# Mutating a minibinder against a DUF1232 domain-containing protein

The target is a DUF1232 domain-containing protein from Myxococcota.

Target sequence: MPFEPPSYVASLRACVDGYDGAHREAVLRAPDVFAFFARLFEDPELPTSARPMVSAVLAYFVVPNDVLSEEDLGPFGLLDDLYVAAHVYQLLRRELPGGVLETAWQKRGRAPAKSIRGRPSTLPGDDDDLDEVMALVRSESRAAVGKQGRAALKLAGIA

Starting binder: LRQYQKYATPEIRREARRRFRRLRRRLGDDDEEDVEEMEDMFMGFFAMIVHYGWPEDTLENASLIFVRKFILKRRRRKARQ

All structures and binding outcomes here are computed predictions, with no experiment behind them.

## Candidate 1: K69L and R77N

In binder helix 4, Lys69 lies against target Tyr60 and Val63 and hydrogen-bonds to the Tyr60 backbone, while Arg77 grazes target Leu68 and Glu70. What happens when they become leucine and asparagine?

Result: Predicted affinity decreases, so the starting binder remains the current lead. No reliable binding pose emerges. Leucine cannot make lysine's side-chain hydrogen bond, which may matter, but the two mutations are not separated.

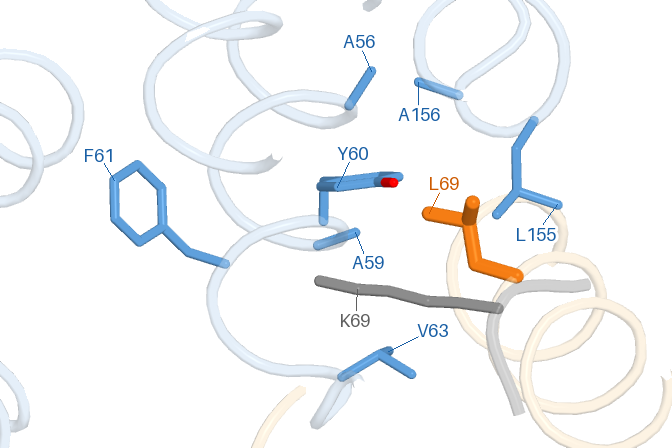
K69L near target Tyr60, Val63 and Leu155, with the old side chain gray, the new one orange and target residues blue. Throughout, dashed lines are the polar contacts of just the one model drawn; the discussion ignores those that don't recur across predictions.

## Candidate 2: Y52F

Tyr52, in binder helix 3, rests on target Pro5. Does removing its hydroxyl group matter?

Result: Computed binding is about the same, and the mutation is not kept. Phe52 has no lasting target contact, while binder Lys73 gains a hydrogen bond to the backbone of target Asn65. The hydroxyl appears dispensable.

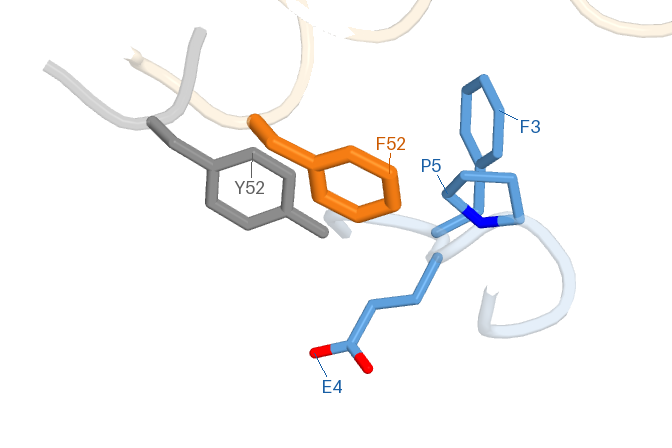
Y52F beside target Phe3, Glu4 and Pro5.

## Candidate 3: Y4F

Tyr4, in binder helix 1, touches target Phe3. How does phenylalanine fare here?

Result: The predicted effect is neutral, and the current lead stands. Phe4 makes no steady contact, and binder Lys69 gains a hydrogen bond to the backbone of target Val63. The original ring contact probably contributes little.

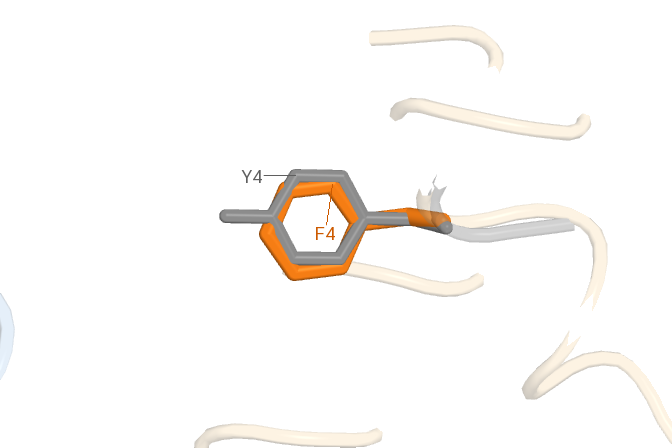
Y4F, with the old binder laid onto the new pose and no target residue close enough to draw.

## Candidate 4: I65Y

Ile65, in binder helix 4, sits against target Ala59, Tyr60 and Ala156. What does a larger, aromatic side chain do there?

Result: The candidate ranks lower and is dropped. Its pose is uncertain, but a surface formed partly by two alanines plausibly lets the helix approach closely, leaving too little room for tyrosine.

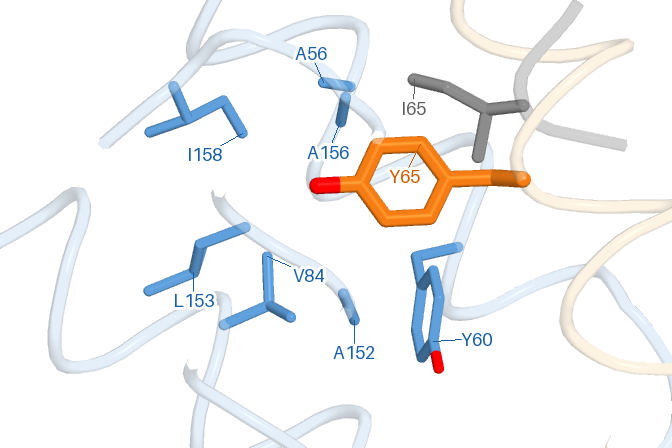
I65Y among target Ala56, Tyr60, Ala152 and Ala156.

## Candidate 5: R68E and K73N

On binder helix 4, Arg68 leans on target Leu155 and Lys73 brushes target Glu71. What follows from reversing the first charge and removing the second?

Result: Computed binding goes down, and neither mutation is kept. The binder cannot be placed with confidence. Losing two long, positive side chains near a partly acidic surface may be responsible, though either mutation could dominate.

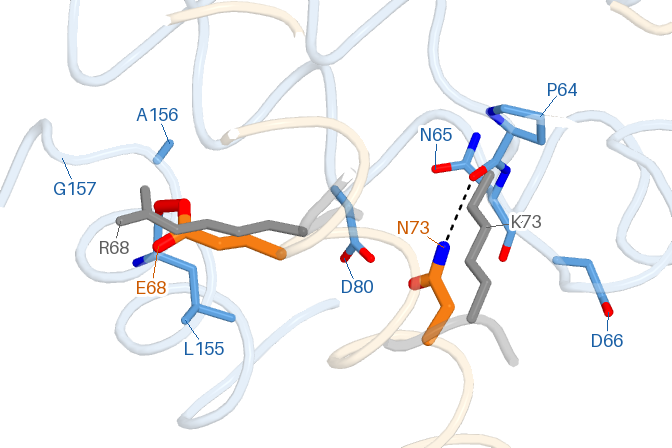
R68E and K73N, with target Asn65, Asp66, Asp80 and Leu155.

## Candidate 6: E37D and R74E

Binder Glu37 in helix 3 and Arg74 in helix 4 each only skim target Leu68. How does the design respond to shortening one and reversing the charge of the other?

Result: Predicted affinity increases, making this the current lead. Neither new residue holds a target contact, but binder Arg80 gains a salt bridge with target Glu70. The benefit may be indirect, since contacts at the mutated positions do not explain it.

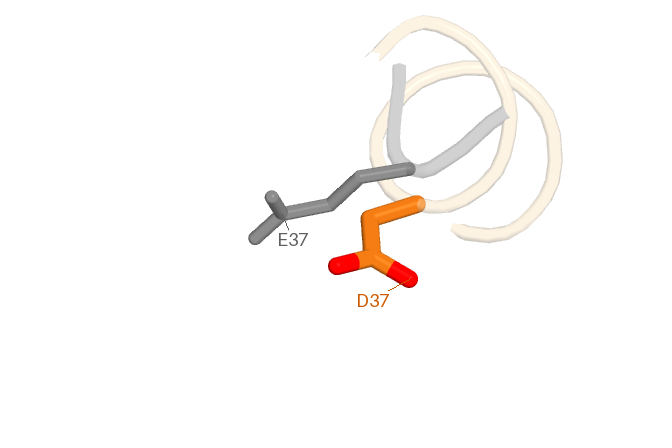
E37D, with the old binder laid onto the new pose and no target residue near enough to show.

## Candidate 7: T58I

Thr58, in binder helix 4, hydrogen-bonds to target Ser55 in the current lead. Is trading that bond for a larger nonpolar side chain worthwhile?

Result: The predicted effect is positive, and T58I is carried forward. Ile58 reaches target Phe3, Phe41, Leu58 and Ala59, a hydrophobic patch that probably suits hydrocarbon better than a hydroxyl. Nearby, binder Trp54 shifts from target Leu58 to Tyr8, binder Asp57 meets target Phe41, and binder Phe45 leaves target Val62.

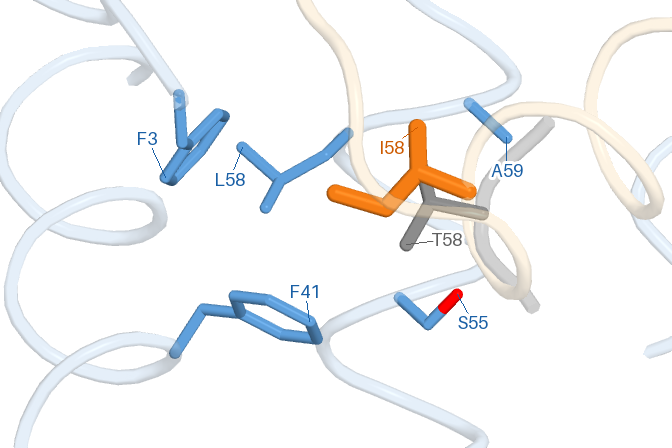
T58I among target Phe3, Phe41, Ser55, Leu58 and Ala59.

## Candidate 8: V50W and R76N

Val50 in binder helix 3 has no stable target contact, and Arg76 in helix 4 scarcely reaches target Leu68. What do tryptophan and asparagine change?

Result: The ranking hardly moves, so neither is adopted. Binder Met48 picks up target Pro64, but neither new residue engages the target. Extra bulk seems to offer little without a surface to cover.

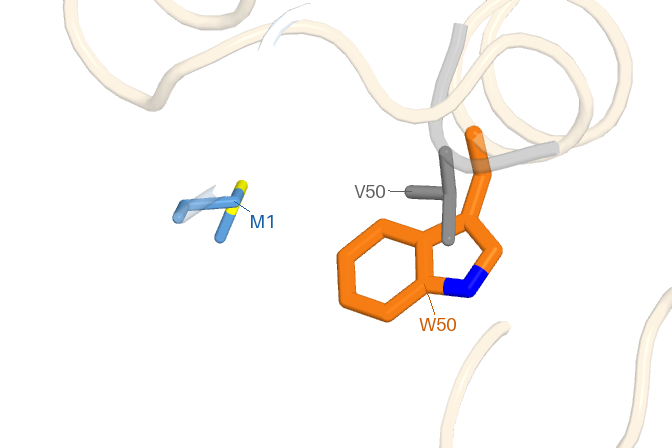
V50W with target Met1.

## Candidate 9: I49L and D57E

Ile49 in binder helix 3 lightly touches target Val62, while Asp57 in helix 4 lies on target Phe41. Do two conservative mutations make a difference?

Result: Computed binding goes up, and both join the current lead. Leu49 settles onto target Val62. Glu57 contacts target Phe41 and Ser55 and forms a salt bridge with Arg51, probably helped by its extra methylene. Target Ala59 now meets binder Asn61 in place of Ile58. Either mutation, or both, could supply the gain.

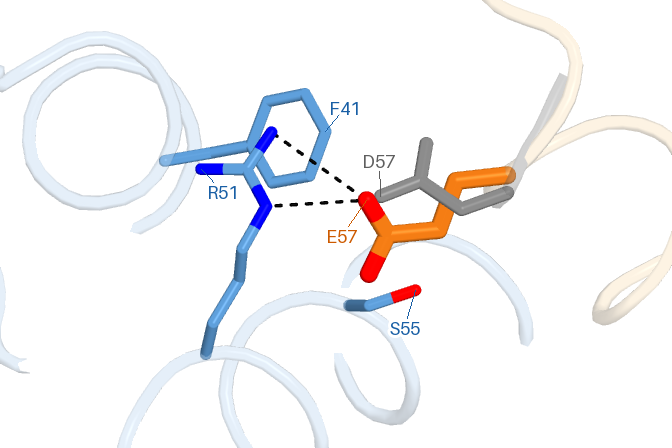
D57E beside target Phe41, Arg51 and Ser55.

## Candidate 10: W54R and K73D

Trp54, in a binder loop, nestles among target Phe3, Tyr8, Phe34 and Val62. Binder Lys73 touches target Leu68 and forms a salt bridge with Glu70. How do arginine and aspartate compare?

Result: Predicted affinity is far lower, and the pair is discarded. Arg54 retains only target Tyr8. Asp73 still touches target Leu68 and hydrogen-bonds to the Val67 backbone, but loses the salt bridge and sits near the negative Asp66. Binder Phe70 gains contact with target Val67. Lost aromatic packing and charge repulsion may both contribute.

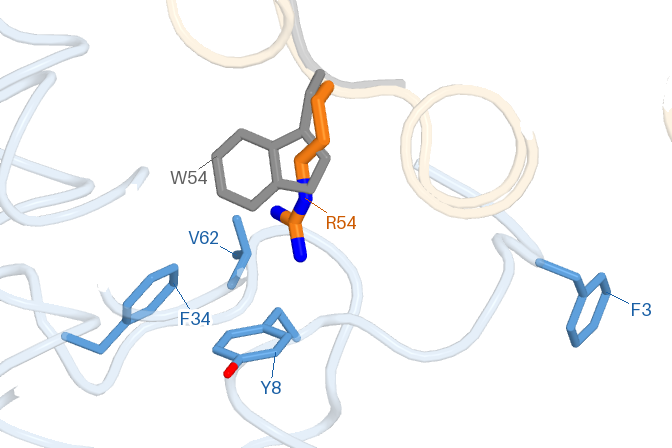
W54R with target Phe3, Tyr8, Phe34 and Val62.

## Candidate 11: R68K

Binder Arg68 rests against target Leu155 and hydrogen-bonds to its backbone. What happens with lysine in its place?

Result: Predicted affinity is essentially unchanged, and arginine stays. Lys68 makes the same contacts, suggesting that either long, positive hydrogen-bond donor can serve.

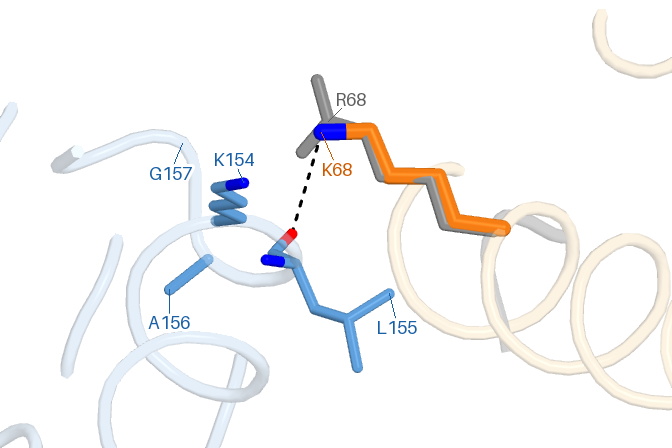
R68K beside target Lys154, Leu155, Ala156 and Gly157.

## Candidate 12: L1M and I58F

Leu1, at the binder's N-terminus, contacts target Pro64, and binder Ile58 now touches target Phe41, Ser55 and Leu58. Where do methionine and phenylalanine leave the design?

Result: It ranks about level with the current lead, which is retained. Met1 keeps target Pro64, and Phe58 covers target Leu58, Ala59 and Val62. Binder Leu49 and Trp54 lose some packing, while binder Phe45, Lys73 and Arg80 gain contacts, so the changes may cancel.

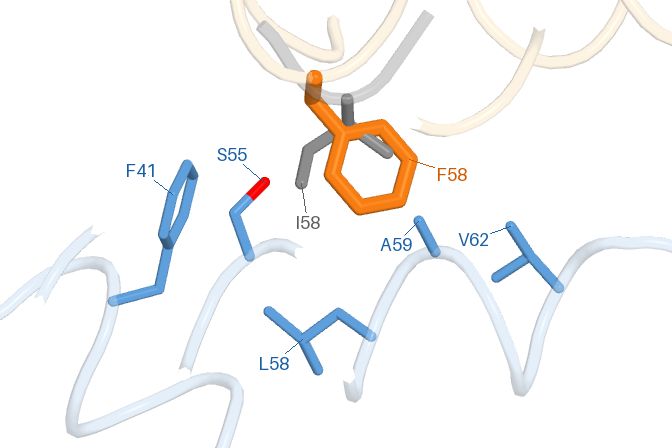
I58F among target Phe41, Ser55, Leu58, Ala59 and Val62.

## Candidate 13: K69I

Binder Lys69 stretches across target Tyr60, Val63, Val67 and Leu155. How does isoleucine do on this largely nonpolar surface?

Result: The predicted effect is negative, so lysine remains. Ile69 touches target Val67, Leu68 and Leu155 but misses Tyr60 and Val63. Binder Asn61, Phe66 and Lys73 also lose packing, although Lys73 gains a hydrogen bond to the target backbone. Lysine's long, flexible chain probably fits where a short, branched one cannot.

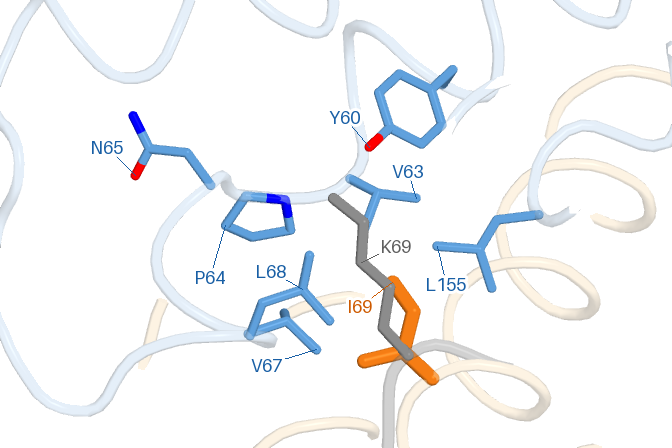
K69I with target Tyr60, Val63, Val67, Leu68 and Leu155.

## Candidate 14: A47L and L64D

Neither Ala47 in binder helix 3 nor Leu64 in helix 4 consistently touches the target. Does it matter if they become leucine and aspartate?

Result: Predicted affinity is lower, and both are left behind. The new residues also lack steady contacts, but others rearrange: binder Leu1 moves from target Pro64 to Val67, and binder Asn61 loses target Ala59. Aspartate is a poor helix former and leucine adds bulk, so either might disturb the binder's own fold.

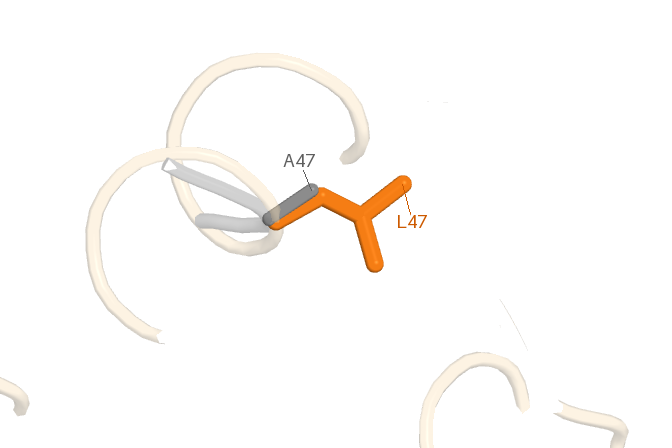
A47L, with no target residue close enough to draw.

## Candidate 15: W54F

Binder Trp54 contacts target Phe3, Tyr8, Phe34 and Val62. What is the effect of a smaller aromatic side chain?

Result: This candidate ranks higher and becomes the current lead. Phe54 keeps the same partners, so the contacts alone do not explain the gain. A single ring may simply fit this aromatic cluster more comfortably.

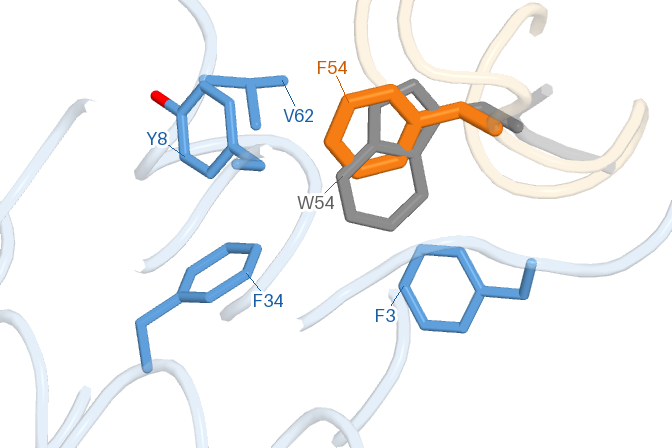
W54F among target Phe3, Tyr8, Phe34 and Val62.

## Candidate 16: M48R and K69F

Met48 in binder helix 3 grazes target Val62, while binder Lys69 spans target Tyr60, Val63, Val67, Leu68 and Leu155. What do arginine and phenylalanine bring?

Result: Computed binding goes down, leaving the current lead in place. Arg48 only brushes target Tyr8, Ser11 and Val62, and Phe69 keeps just target Leu68 and Leu155. Binder Ile65, Leu72 and Lys73 lose packing, though Lys73 gains hydrogen bonds to the target backbone. The loss of reach echoes K69I, but M48R may share the blame.

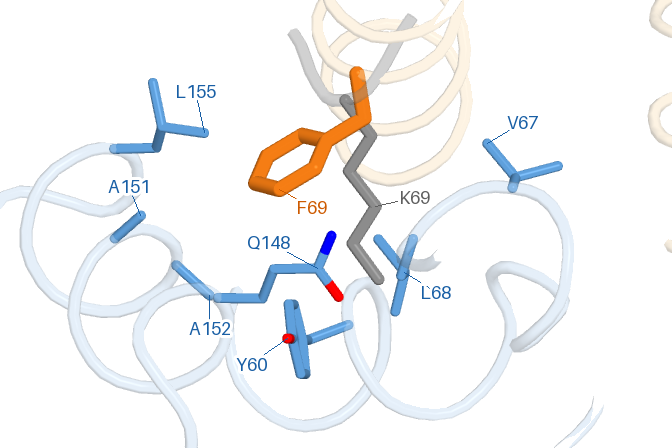
K69F near target Tyr60, Val67, Leu68 and Leu155.

## Candidate 17: F54L

Binder Phe54 lies against target Phe3, Tyr8, Phe34 and Val62. How does leucine, smaller again and without a ring, compare?

Result: Predicted affinity decreases, and phenylalanine is retained. Leu54 holds target Phe3 and Val62 but loses Tyr8 and Phe34, while binder Ile58 shifts from target Ser55 to Ala59. Spanning the whole cluster appears to take an aromatic ring.

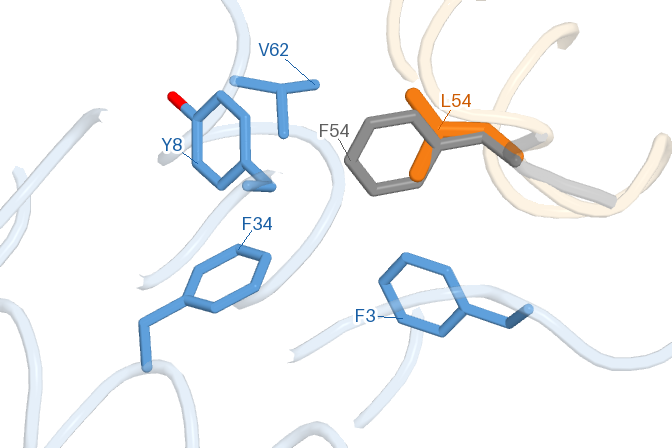
F54L with target Phe3, Tyr8, Phe34 and Val62.

## Candidate 18: I58K

Binder Ile58 sits on target Phe41, Ser55 and Leu58. What happens when a longer, positively charged side chain takes over?

Result: The candidate ranks far lower and is set aside. No dependable pose is found. Burying a charge in this hydrophobic patch is the likely cost, consistent with its acceptance of isoleucine and phenylalanine.

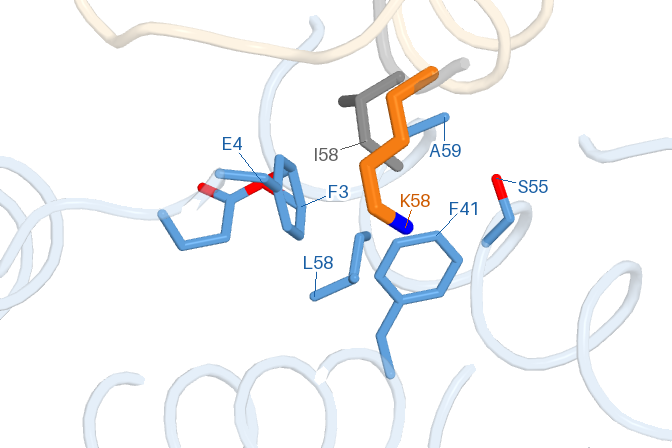
I58K among target Phe3, Phe41, Ser55, Leu58 and Ala59.

## Candidate 19: Y52F

In the current lead, binder Tyr52 lies against target Ser7 and Tyr8. Does its hydroxyl matter in these surroundings?

Result: Computed binding holds about steady, and tyrosine stays. Phe52 keeps both partners, suggesting that the ring provides the contact.

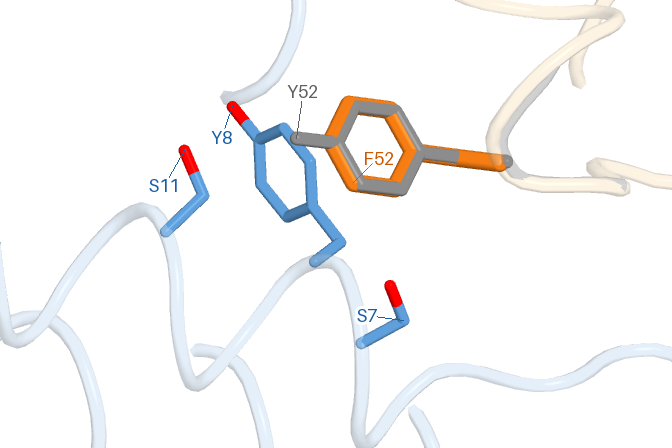
Y52F beside target Ser7, Tyr8 and Ser11.

## The overall best design

Candidate 15 is the best of the series. It carries E37D, I49L, W54F, D57E, T58I and R74E, its interface is modelled with confidence, and its predicted affinity is far higher than that of the starting binder.

Final sequence: LRQYQKYATPEIRREARRRFRRLRRRLGDDDEEDVEDMEDMFMGFFAMLVHYGFPEEILENASLIFVRKFILKERRRKARQ

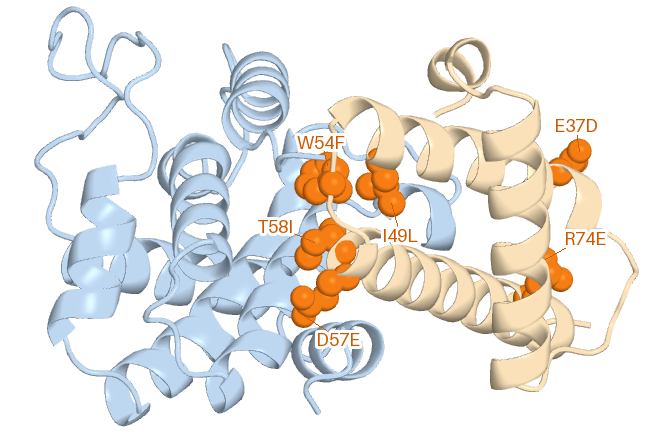
The whole final complex, with the target pale blue, the binder pale orange and side chains that differ from the start as orange spheres.

## What this target wants from a binder

The predictions favor a largely hydrophobic interface carried by binder helix 4 and the loop before it. Binder position 54 does best with phenylalanine against target Phe3, Tyr8, Phe34 and Val62. Position 58 favors a nonpolar residue such as isoleucine against target Phe41 and Leu58, and position 65 prefers isoleucine to tyrosine beside target Ala59, Tyr60 and Ala156.

Long, charged side chains also have a place. Binder position 69 favors lysine, which reaches target Tyr60 and Val63, while position 68 accepts arginine or lysine to bond with the backbone of target Leu155. Binder Glu57, paired with target Arg51, and binder Leu49, on target Val62, are favored together. So are binder Asp37 and Glu74, though neither makes steady contact.

The predictions argue against lysine at binder position 58, a bulky ring at 65, losing the ring at 54, and replacing Lys69 with a hydrophobic residue. Evidence from paired mutations also suggests caution with acidic residues at binder positions 64, 68 and 73.